The target surface considered here was a patch of β-strands, loops and short helices on a peptidyl-prolyl cis-trans isomerase, and the binder was an antibody Fv. All structures and binding outcomes came from computational prediction rather than measurement.

Target: MSTVKNGSSVKVHYRGTLNDGTEFDSSYERGETLDFQVGTGQMIPGFDSGVVGMTAGETKTITIEPEMGYGNVNPQAITEVAKTQFPDDFDFAIGATVHGQGPQGPIMAKILAENPDTIQLDFNHPLAGETLTFEVEMVEIS

Starting Fv: VH: QVQLQQSGPDVVRPGVSVKISCKGSGYTFGIYEMHWVKQSHAKSLEWIGVIEPLKGETKYNQKFKGKAAITVDKSSSTAYLELARLTSEDSAIYYCASDEWGSGDFYWGQGTSVTVSS VL: DIVLTQSPATLSVTPGDSVSLSCRASQTVLNVLHWYQQKSHESPRLLIKYASTLESGIPSRFSGSGSGTDFTLSINSVETEDFGMYFCQQLLIDPYTFGAGTKLELK

Computed backbone of the complex, before any changes:
């Protein structure tokens, strides 16, 4: 019985959830498998390593801590910005996305808080700091 | 590679509703914002609104409040634009566009033509 | 709403000419302005993001400059494939408005 190794080509079904139960992605709803070659960096590290050793037809729950997923929350990516740096009618709605240009290219941030003279912007990836739980069904190993 | 595939053209009578679909593939659908844009025959482009699929939060251009409703079905990686009580002024091409986090890239669907005909 | 005023409305040029297209915002949009090309019967194609960053796969004859309220798209040595509509869009303040476009056409 074949087992998944680095270099295996696999077809999987999966369902991904956050700790609060929010489903953030699922191959079942798309009606097609996720196909990739294991150990080639096509997937986040925790998913890629988590399928190693699976056999066809196996279902496995893979829990991925942030460091093996989309990263830990970087506190240095959370900053306060003066409201005066924005146009007068700018909407400072909590949770809204702000688009911008940083020194290394485009950046996007979420408004975390509004204070009297500042706003708190979070430049982290939306899934940074999240523990990801995947239910993975191994459909095919090649 | 991000791909946005929209539903086919609609020819409809005034007063009905239409629902346009936009299916995303090649990316993590649940974290990218999905925008909708109207292009009228005068070639003008108008931003309709946006949805953040993970939380389902929407923002609308004030001009389209009451006309447009943006929803997602995360289970099918599909965003929807519903247009209510259609008039001839709603005849246009409607685009979905996905705003990729971190790169600033924008990916556009092929457009869906809506023709309101009496 | 932020109004983006594009000028001129139409540019008639011969291949090999160099051109500049203007987009002026009614209030500052910082550098959060994109340029798109749209050919007949096609969806918009991103050319320049954030005023001056060239999108991957776009020829280097395209460039963008400006910030705040005044923005320019430049095409150095126009080619026949460049004819079509050009739009600017700001993404700083909702609604995320577009300019009315500049048509680039063969003289």
């Amino acid at each position: 019985m074949s087992t998944v190794k680095n270099g295996s080509s696999v077809k999987v079904h999966y369902r991904g959830t956050l700790n609060d139960g929010t489903e953030f992605d699922s191959s079942y709803e798309r009606g097609e498998t996720l196909d990739f070659q294991v150990g080639t960096g096509q997937m986040i590290p925790g998913f890629d390593s988590g399928v190693v050793g699976m056999t066809a037809g196996e279902t496995k729950t893979i829990t991925i801590e942030p460091e093996m997923g989309y990263g830990n929350v970087n506190p240095q990516a959370i900053t306060e910005v003066a409201k005066t740096q924005f146009p007068d009618d700018f909407d400072f709605a909590i949770g809204a996305t702000v688009h911008g240009q940083g020194p290394q290219g485009p950046i996007m941030a979420k408004i975390l808080a509004e204070n009297p003279d500042t706003i708190q912007l979070d430049f982290n990836h939306p899934l940074a700091g999240e523990t990801l739980t995947f239910e993975v069904e191994m459909v095919e190993i090649s | 590679q991000v791909q946005l595939q929209q539903s086919g053209p609609d020819v409809v009578r005034p007063g009905v509703s239409v629902k346009i679909s936009c299916k995303g593939s090649g990316y993590t659908f649940g974290i990218y914002e999905m925008h909708w844009v109207k292009q009228s025959h005068a070639k003008s482009l108008e931003w309709i609104g946006v949805i953040e699929p993970l939380k389902g939060e929407t923002k609308y251009n004030q001009k389209f409040k009451g006309k447009a409703a943006i929803t997602v079905d995360k289970s099918s990686s599909t965003a929807y634009l519903e247009l209510a009580r259609l008039t001839s002024e709603d005849s246009a091409i409607y685009y979905c566009a996905s705003d990729e986090w971190g790169s600033g890239d924008f990916y556009w669907g092929q457009g869906t033509s809506v023709t309101v005909s009496s | 709403d932020i109004v983006l005023t594009q000028s001129p409305a139409t540019l008639s040029v011969t291949p090999g000419d160099s051109v500049s297209l203007s987009c002026r915002a009614s209030q500052t949009v910082l550098n959060v302005l994109h340029w798109y090309q749209q050919k007949s019967h096609e969806s918009p194609r991103l050319l320049i993001k954030y005023a001056s960053t060239l999108e991957s796969g776009i020829p280097s004859r395209f460039s963008g400059s400006g910030s705040g309220t005044d923005f320019t798209l430049s095409i150095n040595s126009v080619e026949t494939e460049d004819f079509g509509m050009y739009f600017c869009q700001q993404l700083l303040i909702d609604p995320y408005t577009f300019g009315a476009g500049t048509k680039l056409e063969l003289k």

Numbering runs sequentially along each chain. Antibody residues are marked HC (heavy chain) or LC (light chain), and unmarked residues belong to the target. Each trial modified the baseline, the best design so far. The first baseline was the starting Fv, which could not be placed reliably on the target.

Trial 1 made a mutant carrying HC p.Gly30Tyr and p.Glu33Ile in CDR-H1, with LC p.Leu92Asn and p.Asp94Asn in CDR-L3; predicted binding diminished. Both acidic side chains were removed, but neither design had a reliable pose from which to explain the result.

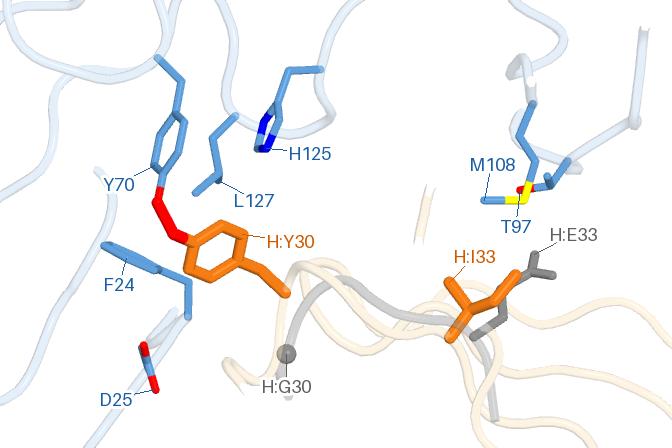
HC p.Gly30Tyr and p.Glu33Ile with target Phe24, Thr97 and Met108, showing old side chains in gray, new ones in orange and target residues in blue. Each close-up shows one of several predicted models, with close polar atoms joined by dashes; the text goes by what most predictions agree on, which may be fewer bonds.

In trial 2, the HC p.Glu100Tyr (CDR-H3), LC p.Asn31Gly (CDR-L1) and LC p.Leu92Asn substitutions reduced predicted affinity. The placement remained uncertain, so no contact could be blamed.

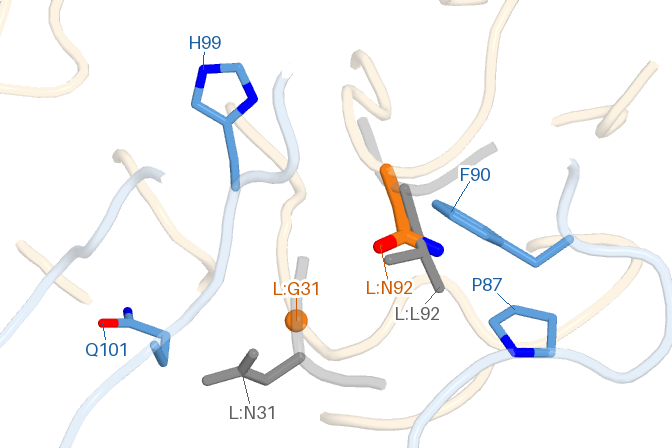
LC p.Leu92Asn and p.Asn31Gly with target Pro87, Phe90, His99 and Gln101.

Trial 3 combined HC p.Thr28His, p.Ile31Asn and p.Glu33His with LC p.Asp94Lys, and modelled affinity was seemingly lower than the baseline's. Reworking CDR-H1 with polar residues and reversing a CDR-L3 charge still left the interface undefined.

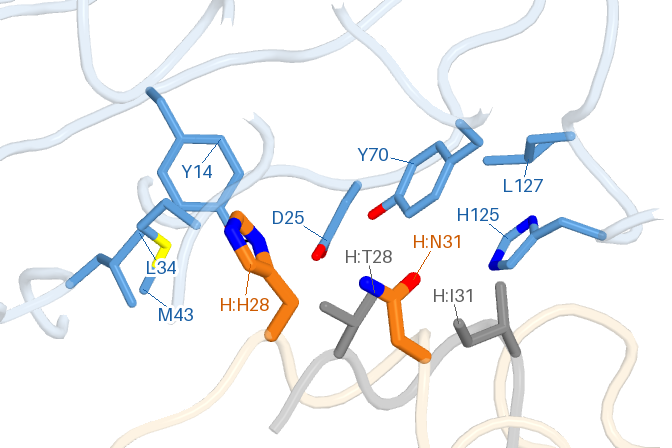
HC p.Thr28His and p.Ile31Asn with target Asp25, Tyr70 and Leu127.

Trial 4 produced the mutant HC p.Thr28Ser, p.Asp99Glu; predicted binding was greatly enhanced, and it became the baseline. A credible pose emerged. In CDR-H3, HC Glu99 hydrogen-bonded to target His99 and lay against both that ring and Met108, while HC Ser28 only grazed Asp25 and Tyr70. Glutamate's extra methylene may have supplied the necessary reach, although neither substitution was tested alone.

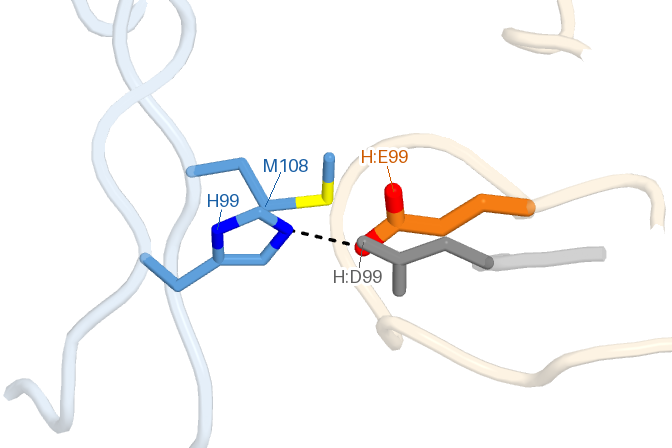
HC p.Asp99Glu with target His99 and Met108.

In trial 5, the HC p.Glu33Gln and p.Glu99Thr and LC p.Asn31Thr and p.Val32Ser substitutions lowered predicted affinity. Uncharged HC Gln33 kept the hydrogen bond to Thr97 but lost the salt bridge to Lys110, which HC Glu52 took up. The shorter HC Thr99 lost His99 and Met108. LC Thr31 and LC Ser32 traded packing on Gln101 and His99 for hydrogen bonds to their backbones, and LC Leu91 lost its backbone bond to His99. The new polar contacts apparently did not repay these losses.

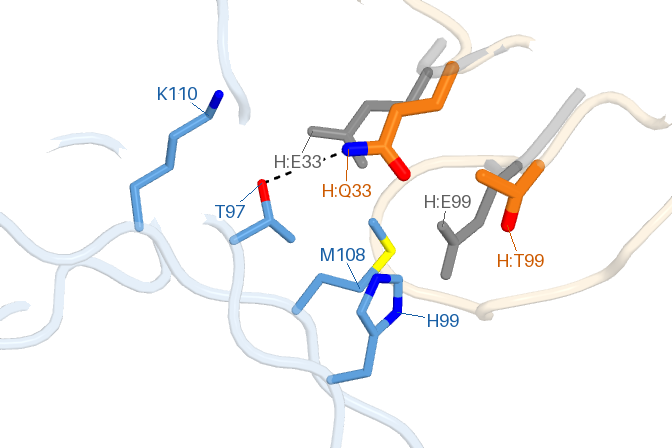
HC p.Glu33Gln and p.Glu99Thr with target Thr97, His99, Met108 and Lys110.

The trial 6 variant, HC p.Trp101Phe and p.Gly102Met with LC p.Leu92Ala and p.Ile93Leu, seemed far weaker than the baseline in computed affinity. No dependable pose survived. HC Trp101 had covered Met108, Ala109, Lys110, His125 and Pro126, a broad patch that a smaller ring might not fill. HC Gly102 had skirted Pro106 to Met108, and the two CDR-L3 residues had rested on the loop around Pro87, so several causes were possible.

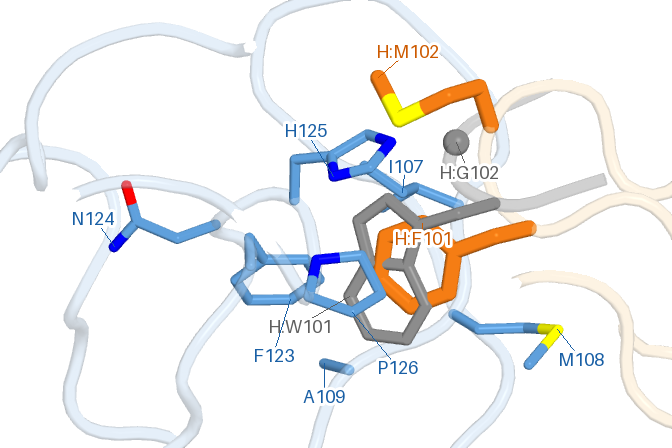
HC p.Trp101Phe and p.Gly102Met with target Met108, Ala109, His125 and Pro126.

Trial 7 gave the mutant HC p.Ser28Asp, LC p.Tyr50Lys; predicted binding diminished sharply, and the pose became uncertain. In CDR-L2, a flexible cation replaced a ring that had lain on His99, Gly100 and Pro106. The new HC Asp28 may also have been repelled by nearby target Asp25.

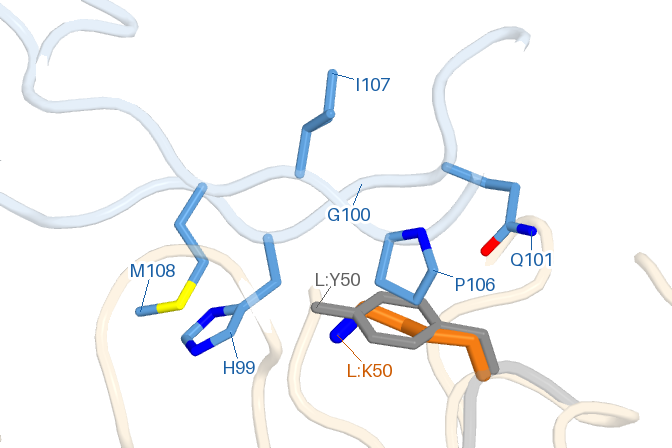
LC p.Tyr50Lys overlaid on the baseline pose, with target His99, Gly100 and Pro106.

In trial 8, the HC p.Ser28Thr, p.Glu99Thr and p.Gly104Pro substitutions greatly reduced predicted affinity. The binder could no longer be placed reliably. As in trial 5, the glutamate that engaged His99 and Met108 was gone, and proline may have constrained CDR-H3 where glycine had brushed Met108.

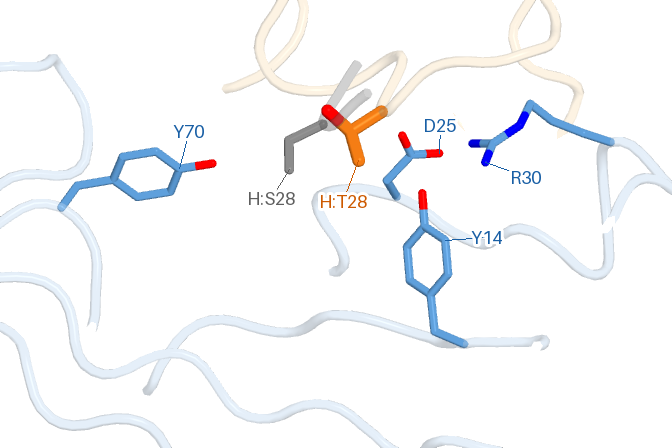
HC p.Ser28Thr with target Asp25, Arg30 and Tyr70.

Trial 9 joined HC p.Gly102Ser to LC p.Thr28Ser, p.Tyr50Phe and p.Thr53Val, and modelled affinity appeared lower than the baseline's. LC Phe50 kept the tyrosine's packing, while HC Ser102 and LC Ser28 remained marginal. LC Val53 gave up a faint contact with Gln101, and LC Asn31 stopped packing there. Loosening around Gln101 was thus a plausible cause.

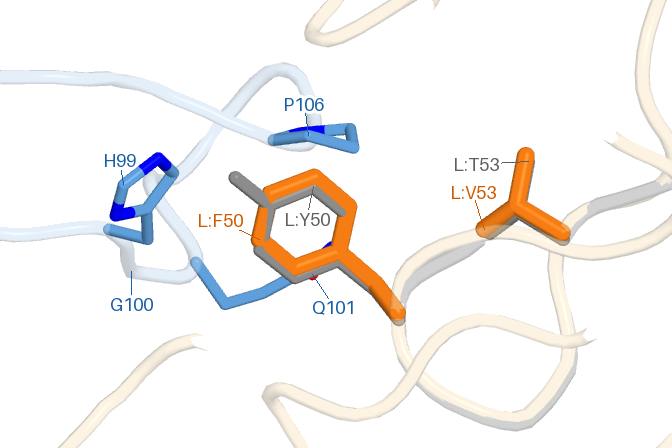
LC p.Tyr50Phe and p.Thr53Val with target His99, Gln101 and Pro106, the baseline overlaid on the variant's pose.

Trial 10 yielded the mutant HC p.Gly30Ile, p.Glu57Phe; predicted binding was enhanced, and both substitutions were carried forward. In CDR-H2, glutamate had scarcely reached Gly95, whereas HC Phe57 spread across Ala93, Ile94, Gly95 and Ala96, a nonpolar stretch suited to a flat ring. HC Ile30 exchanged a backbone hydrogen bond with Phe24 for packing on Thr22 and Phe24. HC Ser28 now bonded to the Phe24 backbone, and HC Glu52 paired with Lys110.

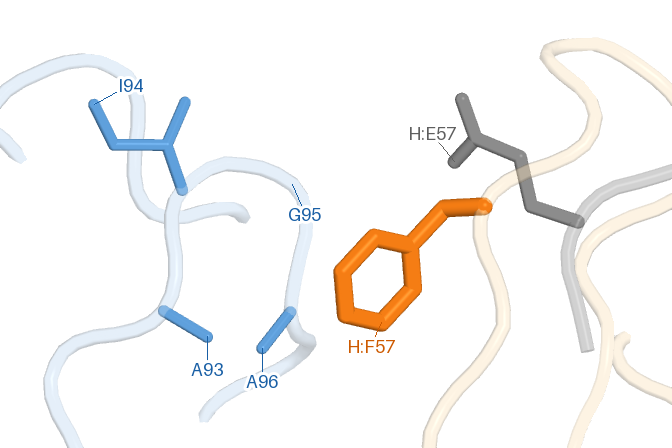
HC p.Glu57Phe with target Ala93, Ile94, Gly95 and Ala96.

In trial 11, the HC p.Ser28Thr and p.Gly104Arg substitutions markedly reduced predicted affinity. Both gained contacts: HC Thr28 packed on Phe24 and Asp25 and moved its hydrogen bond to Asp25, while HC Arg104 engaged His99 and Met108. However, HC Glu99 lost its packing on that same pair, and the bridge from HC Glu52 to Lys110 broke. Arginine may simply have displaced a better-suited residue.

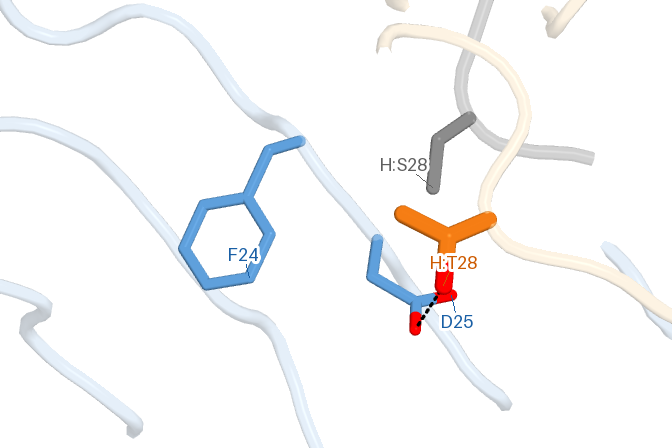
HC p.Ser28Thr with target Phe24 and Asp25.

The trial 12 variant, LC p.Tyr50Gln and p.Ile93Val, seemingly matched the baseline in computed affinity and was not kept. LC Gln50 lost the ring's packing on His99 and Gly100, but retained Pro106 and hydrogen-bonded to the Gly100 backbone. The smaller LC Val93 held Pro87 and released Asp89. An aromatic residue therefore seemed optional at LC position 50.

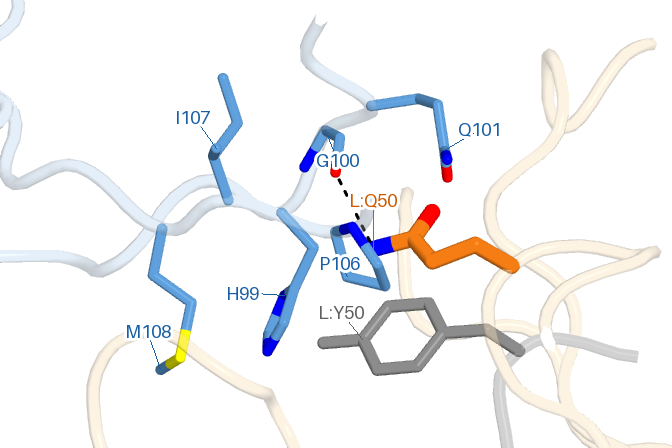
LC p.Tyr50Gln with target His99, Gly100 and Pro106.

Trial 13 made the mutant HC p.Ile31Leu and p.Glu52Asp, LC p.Glu55Leu and p.Asp94Gln; predicted binding was enhanced, giving a new baseline. LC Asp94 had sat near the like-charged target Asp91, so neutral glutamine probably relieved repulsion without making a contact itself. HC Asp52 preserved the Lys110 bridge, HC Leu31 kept Leu127 but left Pro126, and LC position 55 stayed off the target. HC Ser28 also gained a bond to Asp25, and LC Ile93 reached Phe90.

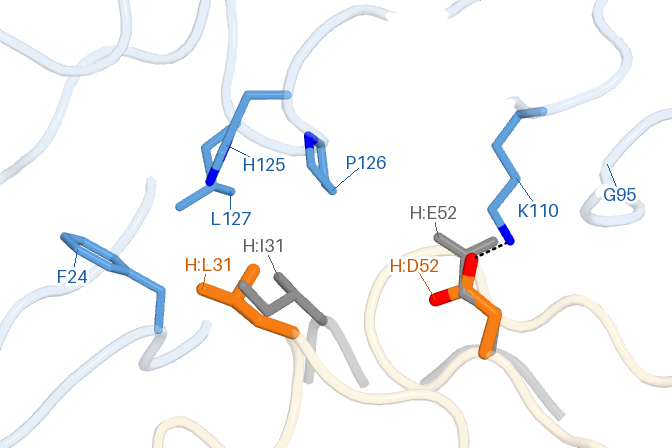
HC p.Ile31Leu and p.Glu52Asp with target Lys110, Pro126 and Leu127.

In trial 14, the HC p.Glu33Tyr and LC p.Tyr96Phe substitutions greatly reduced predicted affinity. HC Tyr33 still bonded to Thr97 and added packing on Thr97, Met108 and Lys110, but could form no salt bridge. Because LC Phe96 lay on His99 as tyrosine had, the lost charge pair was the likelier cause.

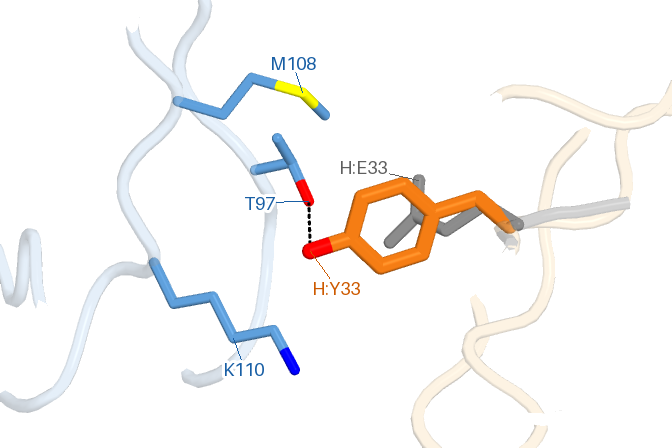
HC p.Glu33Tyr with target Thr97, Met108 and Lys110.

The trial 15 variant, HC p.Ile30Val with LC p.Tyr50Phe and p.Leu92Tyr, appeared to exceed the baseline in modelled affinity and replaced it. LC Tyr92 packed on Pro87, a favorable pairing of rings, where leucine had only brushed Phe90 and His99. HC Val30 kept Thr22 and Phe24, and LC Phe50 kept Pro106 while leaving His99. The individual contributions were not separated.

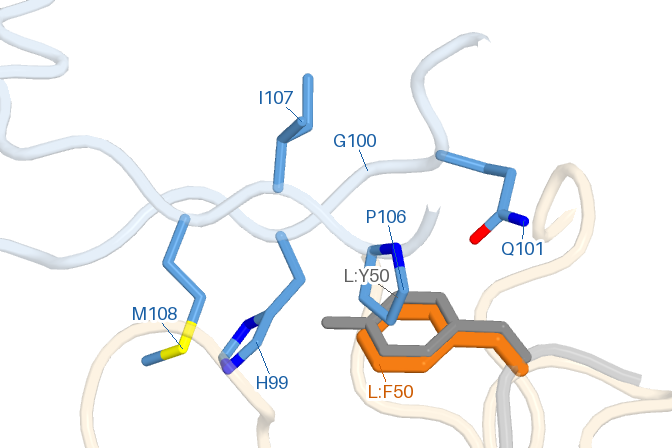
LC p.Tyr50Phe with target His99, Gly100 and Pro106.

Trial 16 gave the mutant HC p.Glu33Asp and p.Phe57Glu, LC p.Leu91Ile and p.Tyr92Leu; predicted binding diminished. HC Asp33 and LC Ile91 maintained their predecessors' contacts. The reversions, however, surrendered packing on Ala93 to Ala96 and on Pro87, and LC Tyr96 slipped off His99. Lost nonpolar coverage was the likely explanation.

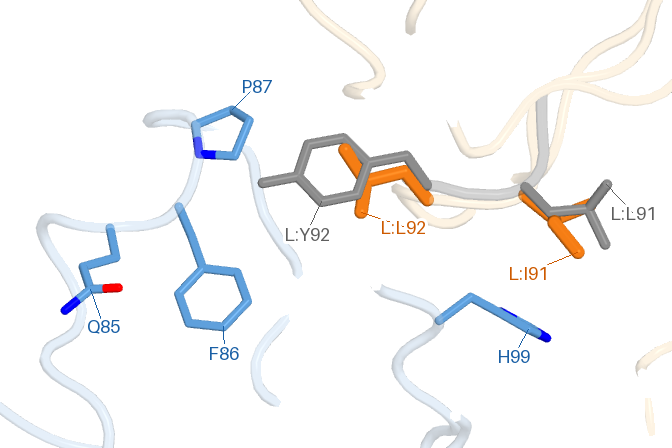
LC p.Tyr92Leu and p.Leu91Ile with target Phe86, Pro87 and His99.

In trial 17, the HC p.Ser28Gly and LC p.Phe50Tyr, p.Tyr92Leu and p.Tyr96Phe substitutions were roughly neutral for predicted affinity and were not adopted. Glycine forfeited hydrogen bonds to Phe24, Asp25 and Arg30, and LC Leu92 left Pro87, while the exchanged rings kept Pro106 and His99. The contacts did not explain why these losses cost so little. The tolerance did point toward HC position 33 as the cause in trial 14, and HC position 57 in trial 16.

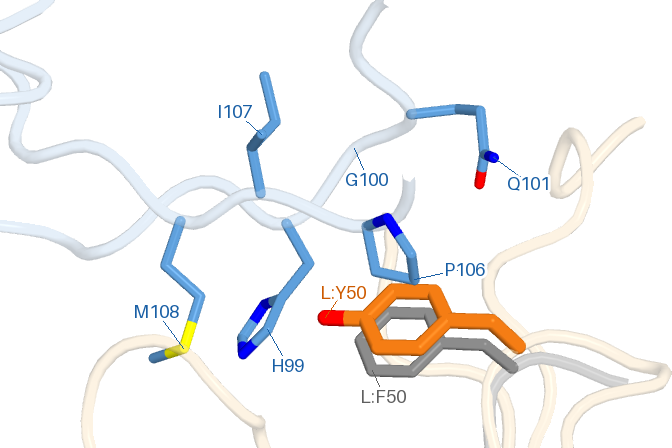
LC p.Phe50Tyr with target His99, Gly100 and Pro106.

The best design was therefore that of trial 15, which combined the substitutions of trials 4, 10, 13 and 15. It had a confidently modelled interface and far stronger predicted binding than the starting Fv.

Final Fv: VH: QVQLQQSGPDVVRPGVSVKISCKGSGYSFVLYEMHWVKQSHAKSLEWIGVIDPLKGFTKYNQKFKGKAAITVDKSSSTAYLELARLTSEDSAIYYCASEEWGSGDFYWGQGTSVTVSS VL: DIVLTQSPATLSVTPGDSVSLSCRASQTVLNVLHWYQQKSHESPRLLIKFASTLLSGIPSRFSGSGSGTDFTLSINSVETEDFGMYFCQQLYIQPYTFGAGTKLELK

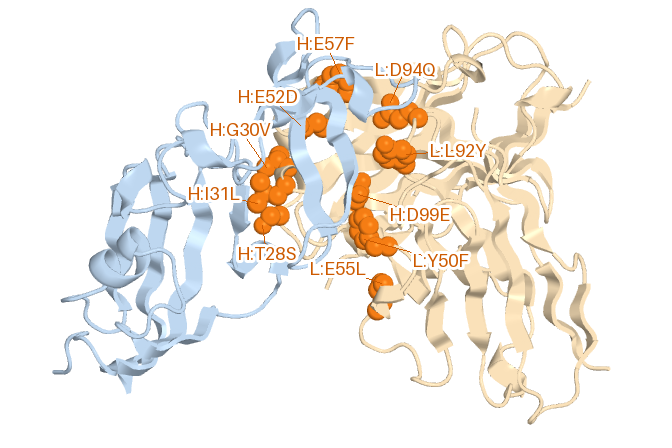
The final complex, with the target in pale blue, the binder in pale orange and side chains that differ from the start as orange spheres.

On this target, the predictions favored a glutamate at HC position 99 reaching His99 and Met108, with LC Val32, LC Leu91 and an aromatic at LC position 96 also enclosing His99. They favored carboxylates at HC positions 33 and 52 for Lys110, and HC Trp101 across Met108 to Lys110 and Pro126. Nonpolar patches suited an aromatic at HC position 57 over Ala93 to Ala96, and aliphatic residues at HC position 30 against Phe24 and LC position 93 against Pro87. HC position 28 and LC positions 50 and 92 allowed some variation. Although these changes were only tested in combination, the predictions argued against neutralizing HC Glu33, shortening HC Glu99 or HC Trp101, replacing HC Gly104 with bulky or rigid residues, putting lysine at LC position 50, and placing acids beside target Asp25 or Asp91.